# Reshaping a helical minibinder against a Schlafen AlbA-2 protein

The target is a Schlafen AlbA-2 domain-containing protein from Thermoplasmata: MDFGSENETRGFVSGMDELDAAVKMMTAMLNRFNKAEIYIGVGKDGKILDREFSEEDVSKVSERMGELINHMPQTAVSLERTEDGKGYIRISATGFETPYSFGSWFYVRRYRYVDRGGSKSVEWVENLTCGMKRHRSFSPVKRIILYSDTGTL

The starting design is a minibinder of 92 residues: SLREEIEEELEELKEALEEAKEEYEEWKKRNKNPDEQELVENYIYVAEESIEEAEELMEHFDVEEPEVKRFIYNILRFIERLLEHAFEALRQ

This is the structural model for those sequences.
């Protein structure tokens, strides 16, 4: 089964060991687009992975979201299966009561524009999740920490 | 024009941001809880960074493109909510 490509409101993580990254990505999507669709058990190429999931995992996703974010959006978390019986977990969220924090940080989705032969456009080249610091710095050099969608930088 | 409408809203948000910064400095005199200070300061800081992001997009992209327009308005709403939370905290 092919889930297509990641975009500004659709994200893929490989398994439950990336649950925190999935929740972070969800908050970033909500903060910019008010909606998110996250698939656990799907590779970055949009192909389902052969992972085992249970209803206990669904409960863990819901519980972990409540531990990590400042307040809950409208969510649906479900264990779903492809026609050939491979499982994945789908997180669907809608939220207009921004900001949504992840731990002590605020994360957002950003465009990265692409300059192709002197032409500029707004494109979603990478699904970037940016952390904005809760630091009391008024330094003239402001830092925005840019992450890949997996949260590894 | 759409550009002018967005620029007017950004100017209003900048004015609100400066008001929040001023109120934060007075509020800090009466609230010495470092966690509460950090939270309010973070609302203000993230709002300021988000205004700068919106301005950068306005400089480089055509706001009449639907994708750009949607993204900028979502940033504006995010800023508005951040400042609402900051002012709610500052009223204590």
């Amino acid at each position: 089964m092919d889930f297509g490509s990641e975009n500004e409101t659709r994200g893929f993580v490989s398994g439950m060991d990336e649950l925190d990254a999935a929740v972070k990505m969800m908050t970033a999507m909500l903060n910019r687009f008010n909606k998110a669709e996250i698939y656990i058990g799907v590779g970055k190429d949009g192909k389902i992975l052969d992972r085992e999931f249970s209803e206990e995992d669904v409960s863990k996703v819901s519980e972990r979201m409540g531990e990590l974010i400042n307040h809950m959006p409208q969510t649906a978390v479900s264990l779903e299966r492809t026609e050939d019986g491979k499982g994945y977990i789908r997180i669907s969220a809608t939220g207009f009561e921004t900001p949504y924090s992840f731990g002590s940080w605020f994360y957002v989705r950003r465009y990265r524009y692409v300059d192709r032969g002197g032409s500029k456009s707004v494109e979603w080249v990478e699904n970037l999740t940016c952390g904005m610091k809760r630091h009391r710095s008024f330094s003239p050099v402001k830092r925005i920490i840019l992450y890949s969608d997996t949260g590894t930088l | 024009s759409l550009r002018e409408e967005i620029e007017e809203e950004l100017e209003e948000l900048k004015e609100a941001l400066e008001e929040a910064k001023e109120e934060y400095e007075e509020w800090k005199k009466r609230n010495k809880n470092p966690d509460e200070q950090e939270l309010v300061e973070n609302y203000i800081y993230v709002a300021e960074e988000s205004i700068e992001e919106a301005e950068e997009l306005m400089e480089h992209f055509d706001v009449e493109e639907p994708e750009v327009k949607r993204f900028i308005y979502n940033i504006l709403r995010f800023i508005e909510r951040l400042l609402e939370h900051a002012f709610e905290a500052l009223r204590q």

All structures and binding effects described here are computed, and none has been measured.

The binder meets the target mainly through its second and third helices. Helix 3 lays F78, L82 and H85 against target P99, which forms a nonpolar patch with target F106 and V108. Helix 2 places Y43 on target F106 and pairs E53 with target R32 and R110. From the connecting loop, binder F61 reaches target Y113.

Every mutation is in the binder, and each variant is compared with its parent, the best design up to that point.

## F71->S

In mutant F71->S, predicted target binding is preserved. F71, on helix 3, rests against target R32, F33 and Y111. The small, polar serine makes no lasting contact, and the binder shifts. The ring appears dispensable here, but removing it gains nothing, so the parent stays.

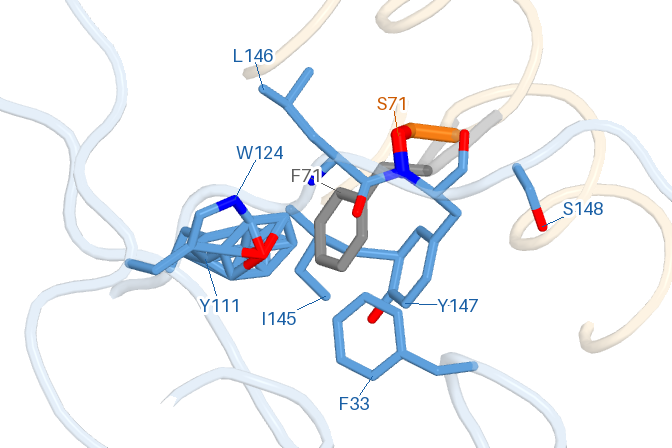
F71->S near target F33 and Y111, with the old side chain in gray, the new one in orange and target residues in blue. These views use one predicted model apiece and draw its polar contacts as dashes; the discussion ignores those that don't recur across predictions.

## Y24->E, F71->H and F78->Y

Against the parent, Y24->E with F71->H and F78->Y is predicted to bind more weakly. Y24, on helix 1, has no stable contact, F71 has already proved replaceable, and F78 nestles among target N31, R32, P99 and V108. The added hydroxyl at 78 is a plausible cause, but the variant cannot be placed reliably and the mutations are not separated. The parent is kept.

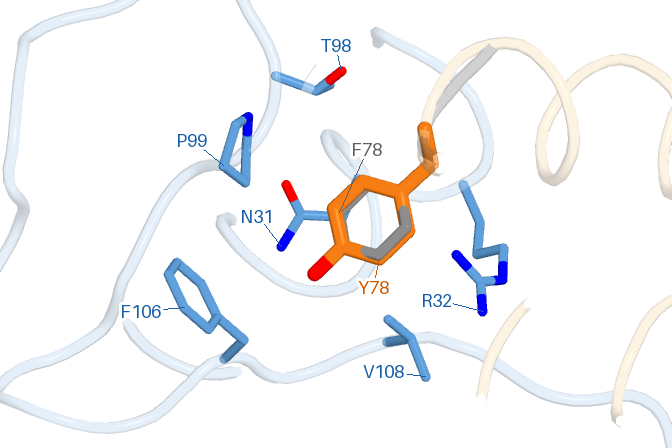
F78->Y near target N31, P99 and V108, with the variant laid onto the parent's pose.

## Y43->F

The Y43->F change seems to do nothing to predicted binding. Either ring lies against target F106, suggesting that the hydroxyl matters little. As the binder shifts, its E38 forms a salt bridge with target K133 and its E53 packs against target R32, without net benefit. The mutation is dropped.

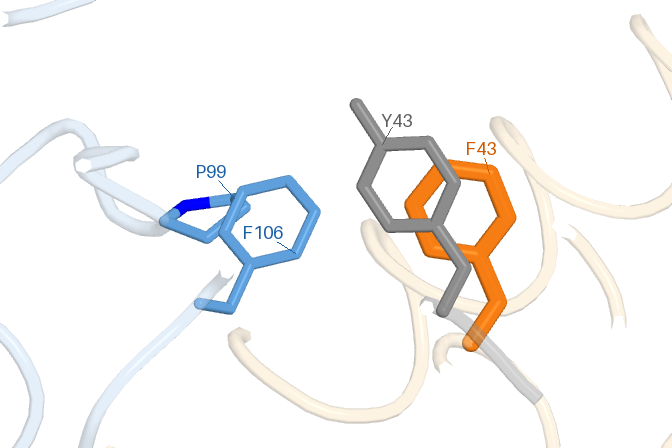
Y43->F beside target P99 and F106.

## E52->Q and H85->Y

In the E52->Q, H85->Y variant, predicted recognition of the target is better. Position 52, on helix 2, makes no lasting contact in either form. H85 touches target P99, whereas the larger tyrosine spans target P99 and F106. The binder moves, and its R81 stops packing against target T98. Fuller coverage of the nonpolar patch is the likely advantage, though neither mutation is tested alone. Both are carried forward.

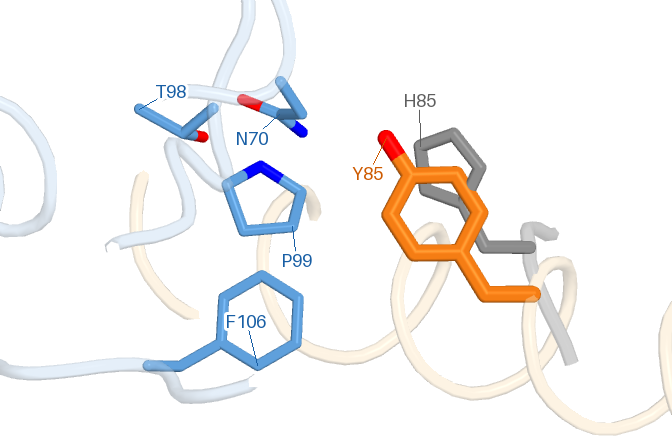
H85->Y beside target T98, P99 and F106.

## V46->A and N74->L

Relative to the parent, V46->A with N74->L is predicted to strongly disfavor complex formation. V46, on helix 2, touches target M132, while N74, on helix 3, hydrogen-bonds to the backbone of target N31 and R32. Alanine offers less packing surface, and a leucine side chain cannot hydrogen-bond. Either loss might matter, but no dependable model of the complex emerges. Both mutations are discarded.

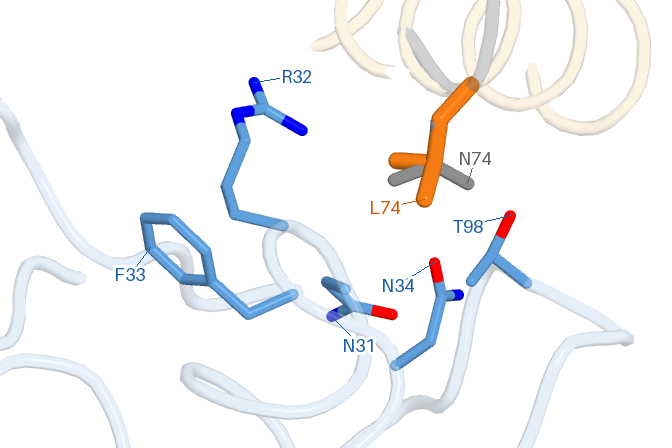
N74->L near target N31, R32 and F33, with the variant superimposed on the parent's pose.

## E8->R, F61->L and Y85->F

In the mutant carrying E8->R, F61->L and Y85->F, predicted binding is greatly diminished. Position 8, on helix 1, has no stable contact before or after. F61 rests on target Y113, but in the shifted complex leucine only grazes target Y113 and V122. F85 loses the tyrosine's hold on target P99 and F106. These losses may reflect the overall movement more than any one side chain. The parent stays.

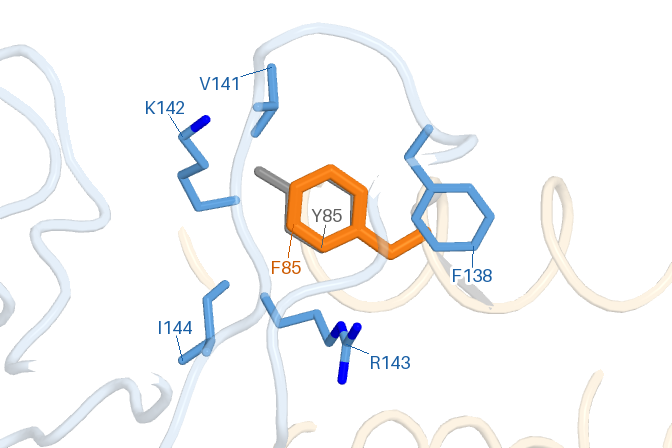
Y85->F near target F138, V141 and I144, with the parent laid onto the variant's pose.

## E41->K, Y43->A and R81->S

Against the parent, E41->K with Y43->A and R81->S gives stronger predicted binding. On helix 2, E41 only brushes target H135 and lysine finds no partner, while A43 still touches target F106. On helix 3, serine gives up the arginine's salt bridge to target E97 and contact with target P99, but both hydrogen-bonds to and packs against target T98.

The binder resettles, bringing its E38, L39 and V46 against target S104, F106 and W105, respectively. Binder E38 leaves target W105, and binder S50 loses its hydrogen bond to target R32. Smaller side chains may let the helices seat better, although credit belongs to the set. This variant becomes the parent.

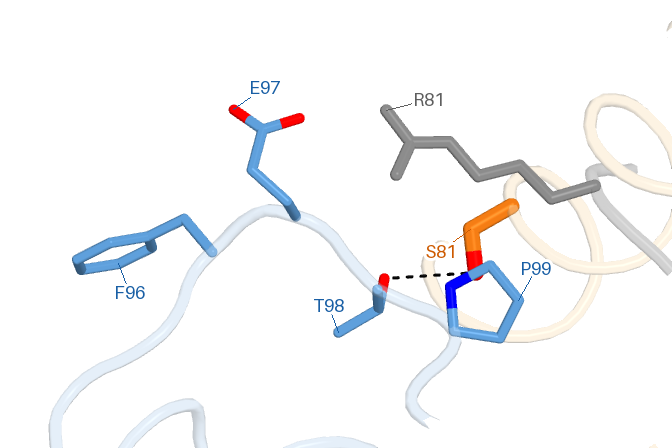
R81->S beside target E97, T98 and P99.

## E53->S, E56->D and F78->L

The combination of E53->S, E56->D and F78->L seems to hurt predicted binding severely. On helix 2, E53 and E56 form salt bridges with target R32 and R143, respectively, while F78 contacts target N31, P99 and V108. The mutations remove a charge, shorten an acidic side chain and replace a ring. With no reliable placement for the variant, the damage cannot be apportioned. None is retained.

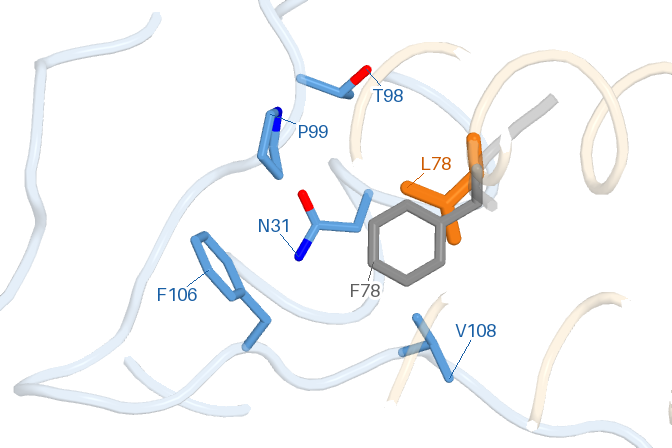
F78->L among target N31, P99, F106 and V108.

## Y45->E

In the Y45->E variant, predicted recognition is poorer. Y45, on helix 2, lies against target W105, a contact that glutamate fails to keep. A carboxylate is probably a poor substitute for a ring beside the broad face of tryptophan. The shifted binder gains a hydrogen bond from its R77 to target N34, evidently too little to compensate. Tyrosine stays.

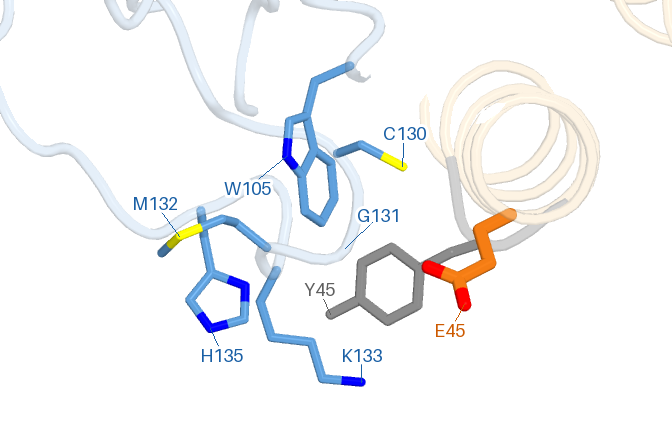
Y45->E near target W105, C130 and M132.

## E56->I

Relative to the parent, E56->I seems to leave predicted complex formation unaffected. The salt bridge to target R143 disappears, and isoleucine finds nothing to replace it. Surface ion pairs often contribute little because water solvates the separate charges well, which may be the case here. The parent is unchanged.

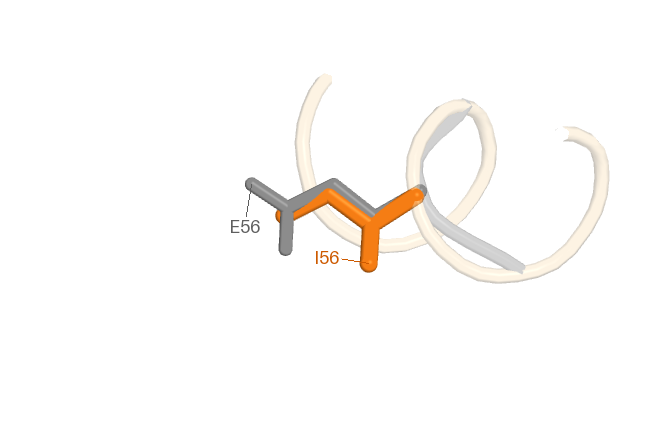
E56->I with the parent laid onto the variant's pose and no target residue close enough to draw.

## E56->F

In mutant E56->F, modelled target binding is preserved. Phenylalanine trades the salt bridge with target R143 for packing against target Y113. After a shift, binder E49 touches target M132, and binder R77 hydrogen-bonds to target N34 and the backbone of target R32. The new contacts bring no clear advantage, so E56 stays.

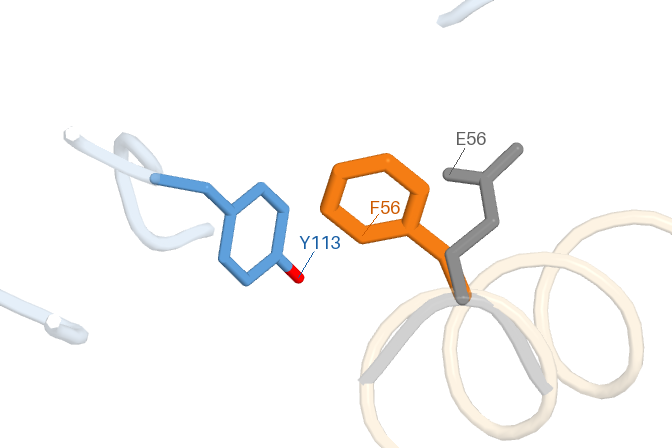
E56->F beside target Y113, with the parent superimposed on the variant's pose.

## E49->K and F78->L

Against the parent, E49->K with F78->L is predicted to bind far more weakly. E49, on helix 2, rests against target C130, whereas lysine only skims target C130 and G131. L78 keeps target N31 and V108 but loses target P99. The binder shifts, and its R77 gains a hydrogen bond to target N34. Both the lost packing and a positive charge near an arginine-rich surface could be responsible. Neither mutation is kept.

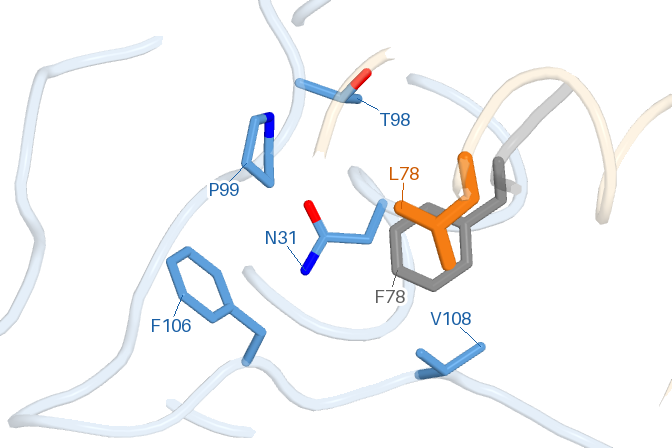
F78->L beside target N31, P99 and V108.

## A43->Y and F71->I

The A43->Y and F71->I changes together seem to hurt predicted binding badly. In the parent, A43 touches target F106 and F71 touches target Y111, but the variant has no trustworthy bound arrangement. Earlier designs accommodate Y43, so its bulk may be a problem only since the binder has resettled. The branched isoleucine could also be at fault. The parent stands.

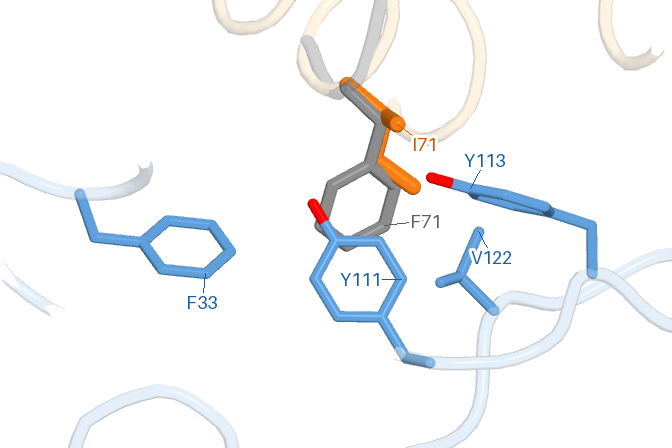
F71->I near target F33, Y111 and V122, with the variant laid onto the parent's pose.

## N42->H, F71->E and Y85->F

In the variant with N42->H, F71->E and Y85->F, predicted recognition is intact. On helix 2, H42 stays against target W105 but loses the asparagine's hydrogen bond to the backbone of target S104. E71 still touches target Y111 and adds a salt bridge to target R32. F85 here retains target P99 and F106, so that packing does not require the hydroxyl.

With the accompanying shift, binder R77 bonds to target N34, while binder E38 and V46 leave target S104 and W105. Gains and losses may cancel, and the parent is kept.

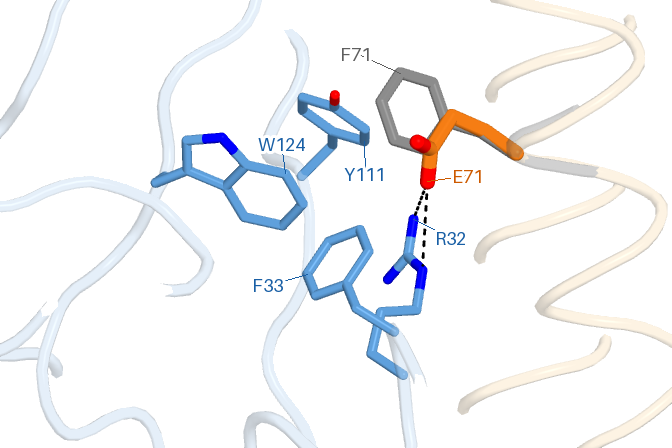
F71->E near target R32 and Y111, with the parent laid onto the variant's pose.

## F61->L

Relative to the parent, F61->L is predicted to favor complex formation. Leucine keeps the loop's contact with target Y113 and, as the binder adjusts, also reaches target L146. Its branched shape may fit these hydrophobic neighbors better than a flat ring. The same mutation appears in an earlier, much poorer variant, so that result probably depends on the companion mutations or the different parent. F61->L is carried forward.

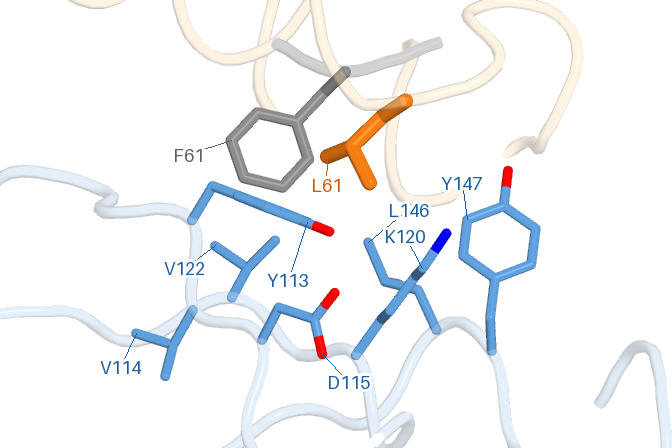
F61->L among target Y113, V122 and L146.

## N74->L

In mutant N74->L, predicted binding is preserved. In this parent, N74 hydrogen-bonds to target Y111. Leucine instead packs against target F33 while its backbone bonds to target R32, and binder R77 gains a hydrogen bond to that arginine's backbone. The exchange appears even, suggesting that the earlier loss with N74->L involves V46->A or the older binding arrangement. Asparagine stays.

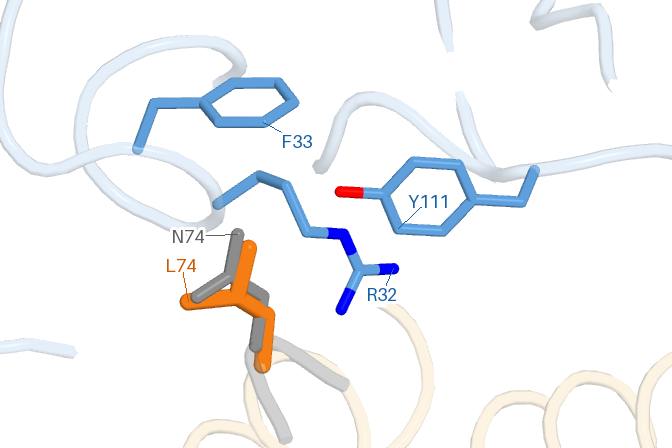
N74->L beside target R32, F33 and Y111.

## R77->Q and F78->Y

Against the parent, R77->Q with F78->Y gives weaker predicted binding. On helix 3, glutamine loses the arginine's hydrogen bond to target N34. Y78 keeps target N31 and V108 and bonds to the backbone of target Y107, but leaves target P99. The new bond apparently does not repay these losses, though either mutation could be responsible. Both are dropped.

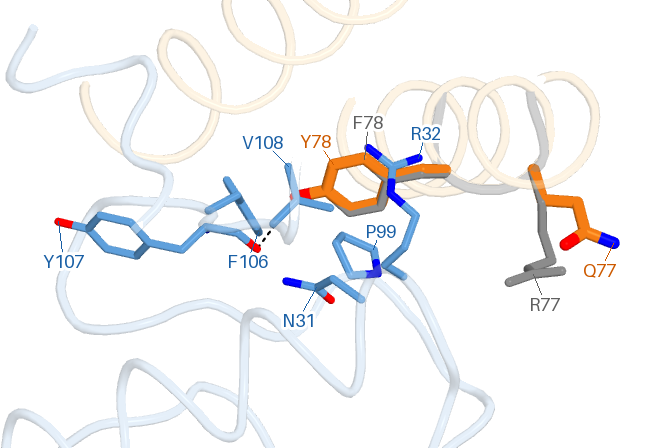
R77->Q and F78->Y near target N31, P99, Y107 and V108, with the parent laid onto the variant's pose.

## The design with E41->K, Y43->A, E52->Q, F61->L, R81->S and H85->Y

The best design overall has this sequence: SLREEIEEELEELKEALEEAKEEYEEWKKRNKNPDEQELVKNAIYVAEESIQEAEELMEHLDVEEPEVKRFIYNILRFIESLLEYAFEALRQ

It is predicted to bind far better than the starting design, and its interface is modelled with confidence.

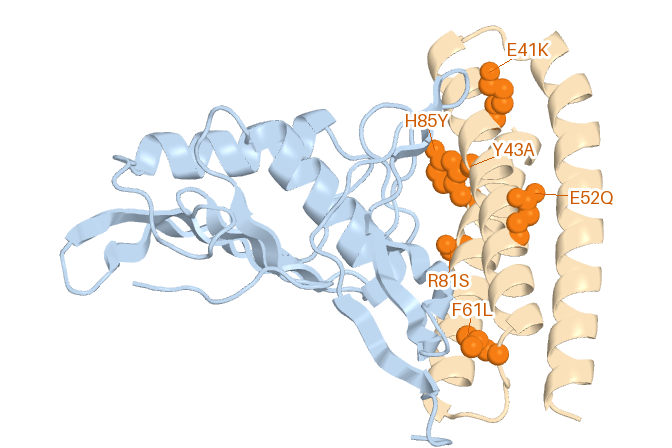
The final complex, with the target in pale blue, the binder in pale orange and side chains that differ from the start as orange spheres.

The predictions favor broad nonpolar coverage of target P99, F106 and V108, supplied by binder L39, A43, F78, L82 and a tyrosine or perhaps phenylalanine at 85. They also favor binder Y45 against target W105, and leucine at 61 against target Y113 and L146. Small residues at 43 and 81 are favored as a set with K41.

Polar contacts complete the modelled interface. Binder E49 pairs with target R110 and R134, and binder E53 with target R32, so acidic side chains look appropriate at both positions. Binder N42, R77 and S81 hydrogen-bond to target S104, N34 and T98, respectively. Binder positions 56, 71 and 74 are more permissive, each accepting very different chemistry in at least one setting.

The predictions argue against glutamate at binder position 45 and, less directly, against removing the negative charge at 49 or 53, shrinking V46 or restoring bulk at 43. Every variant that replaces binder F78 also fares worse. Although each carries other mutations, the pattern favors keeping phenylalanine against target N31, P99 and V108.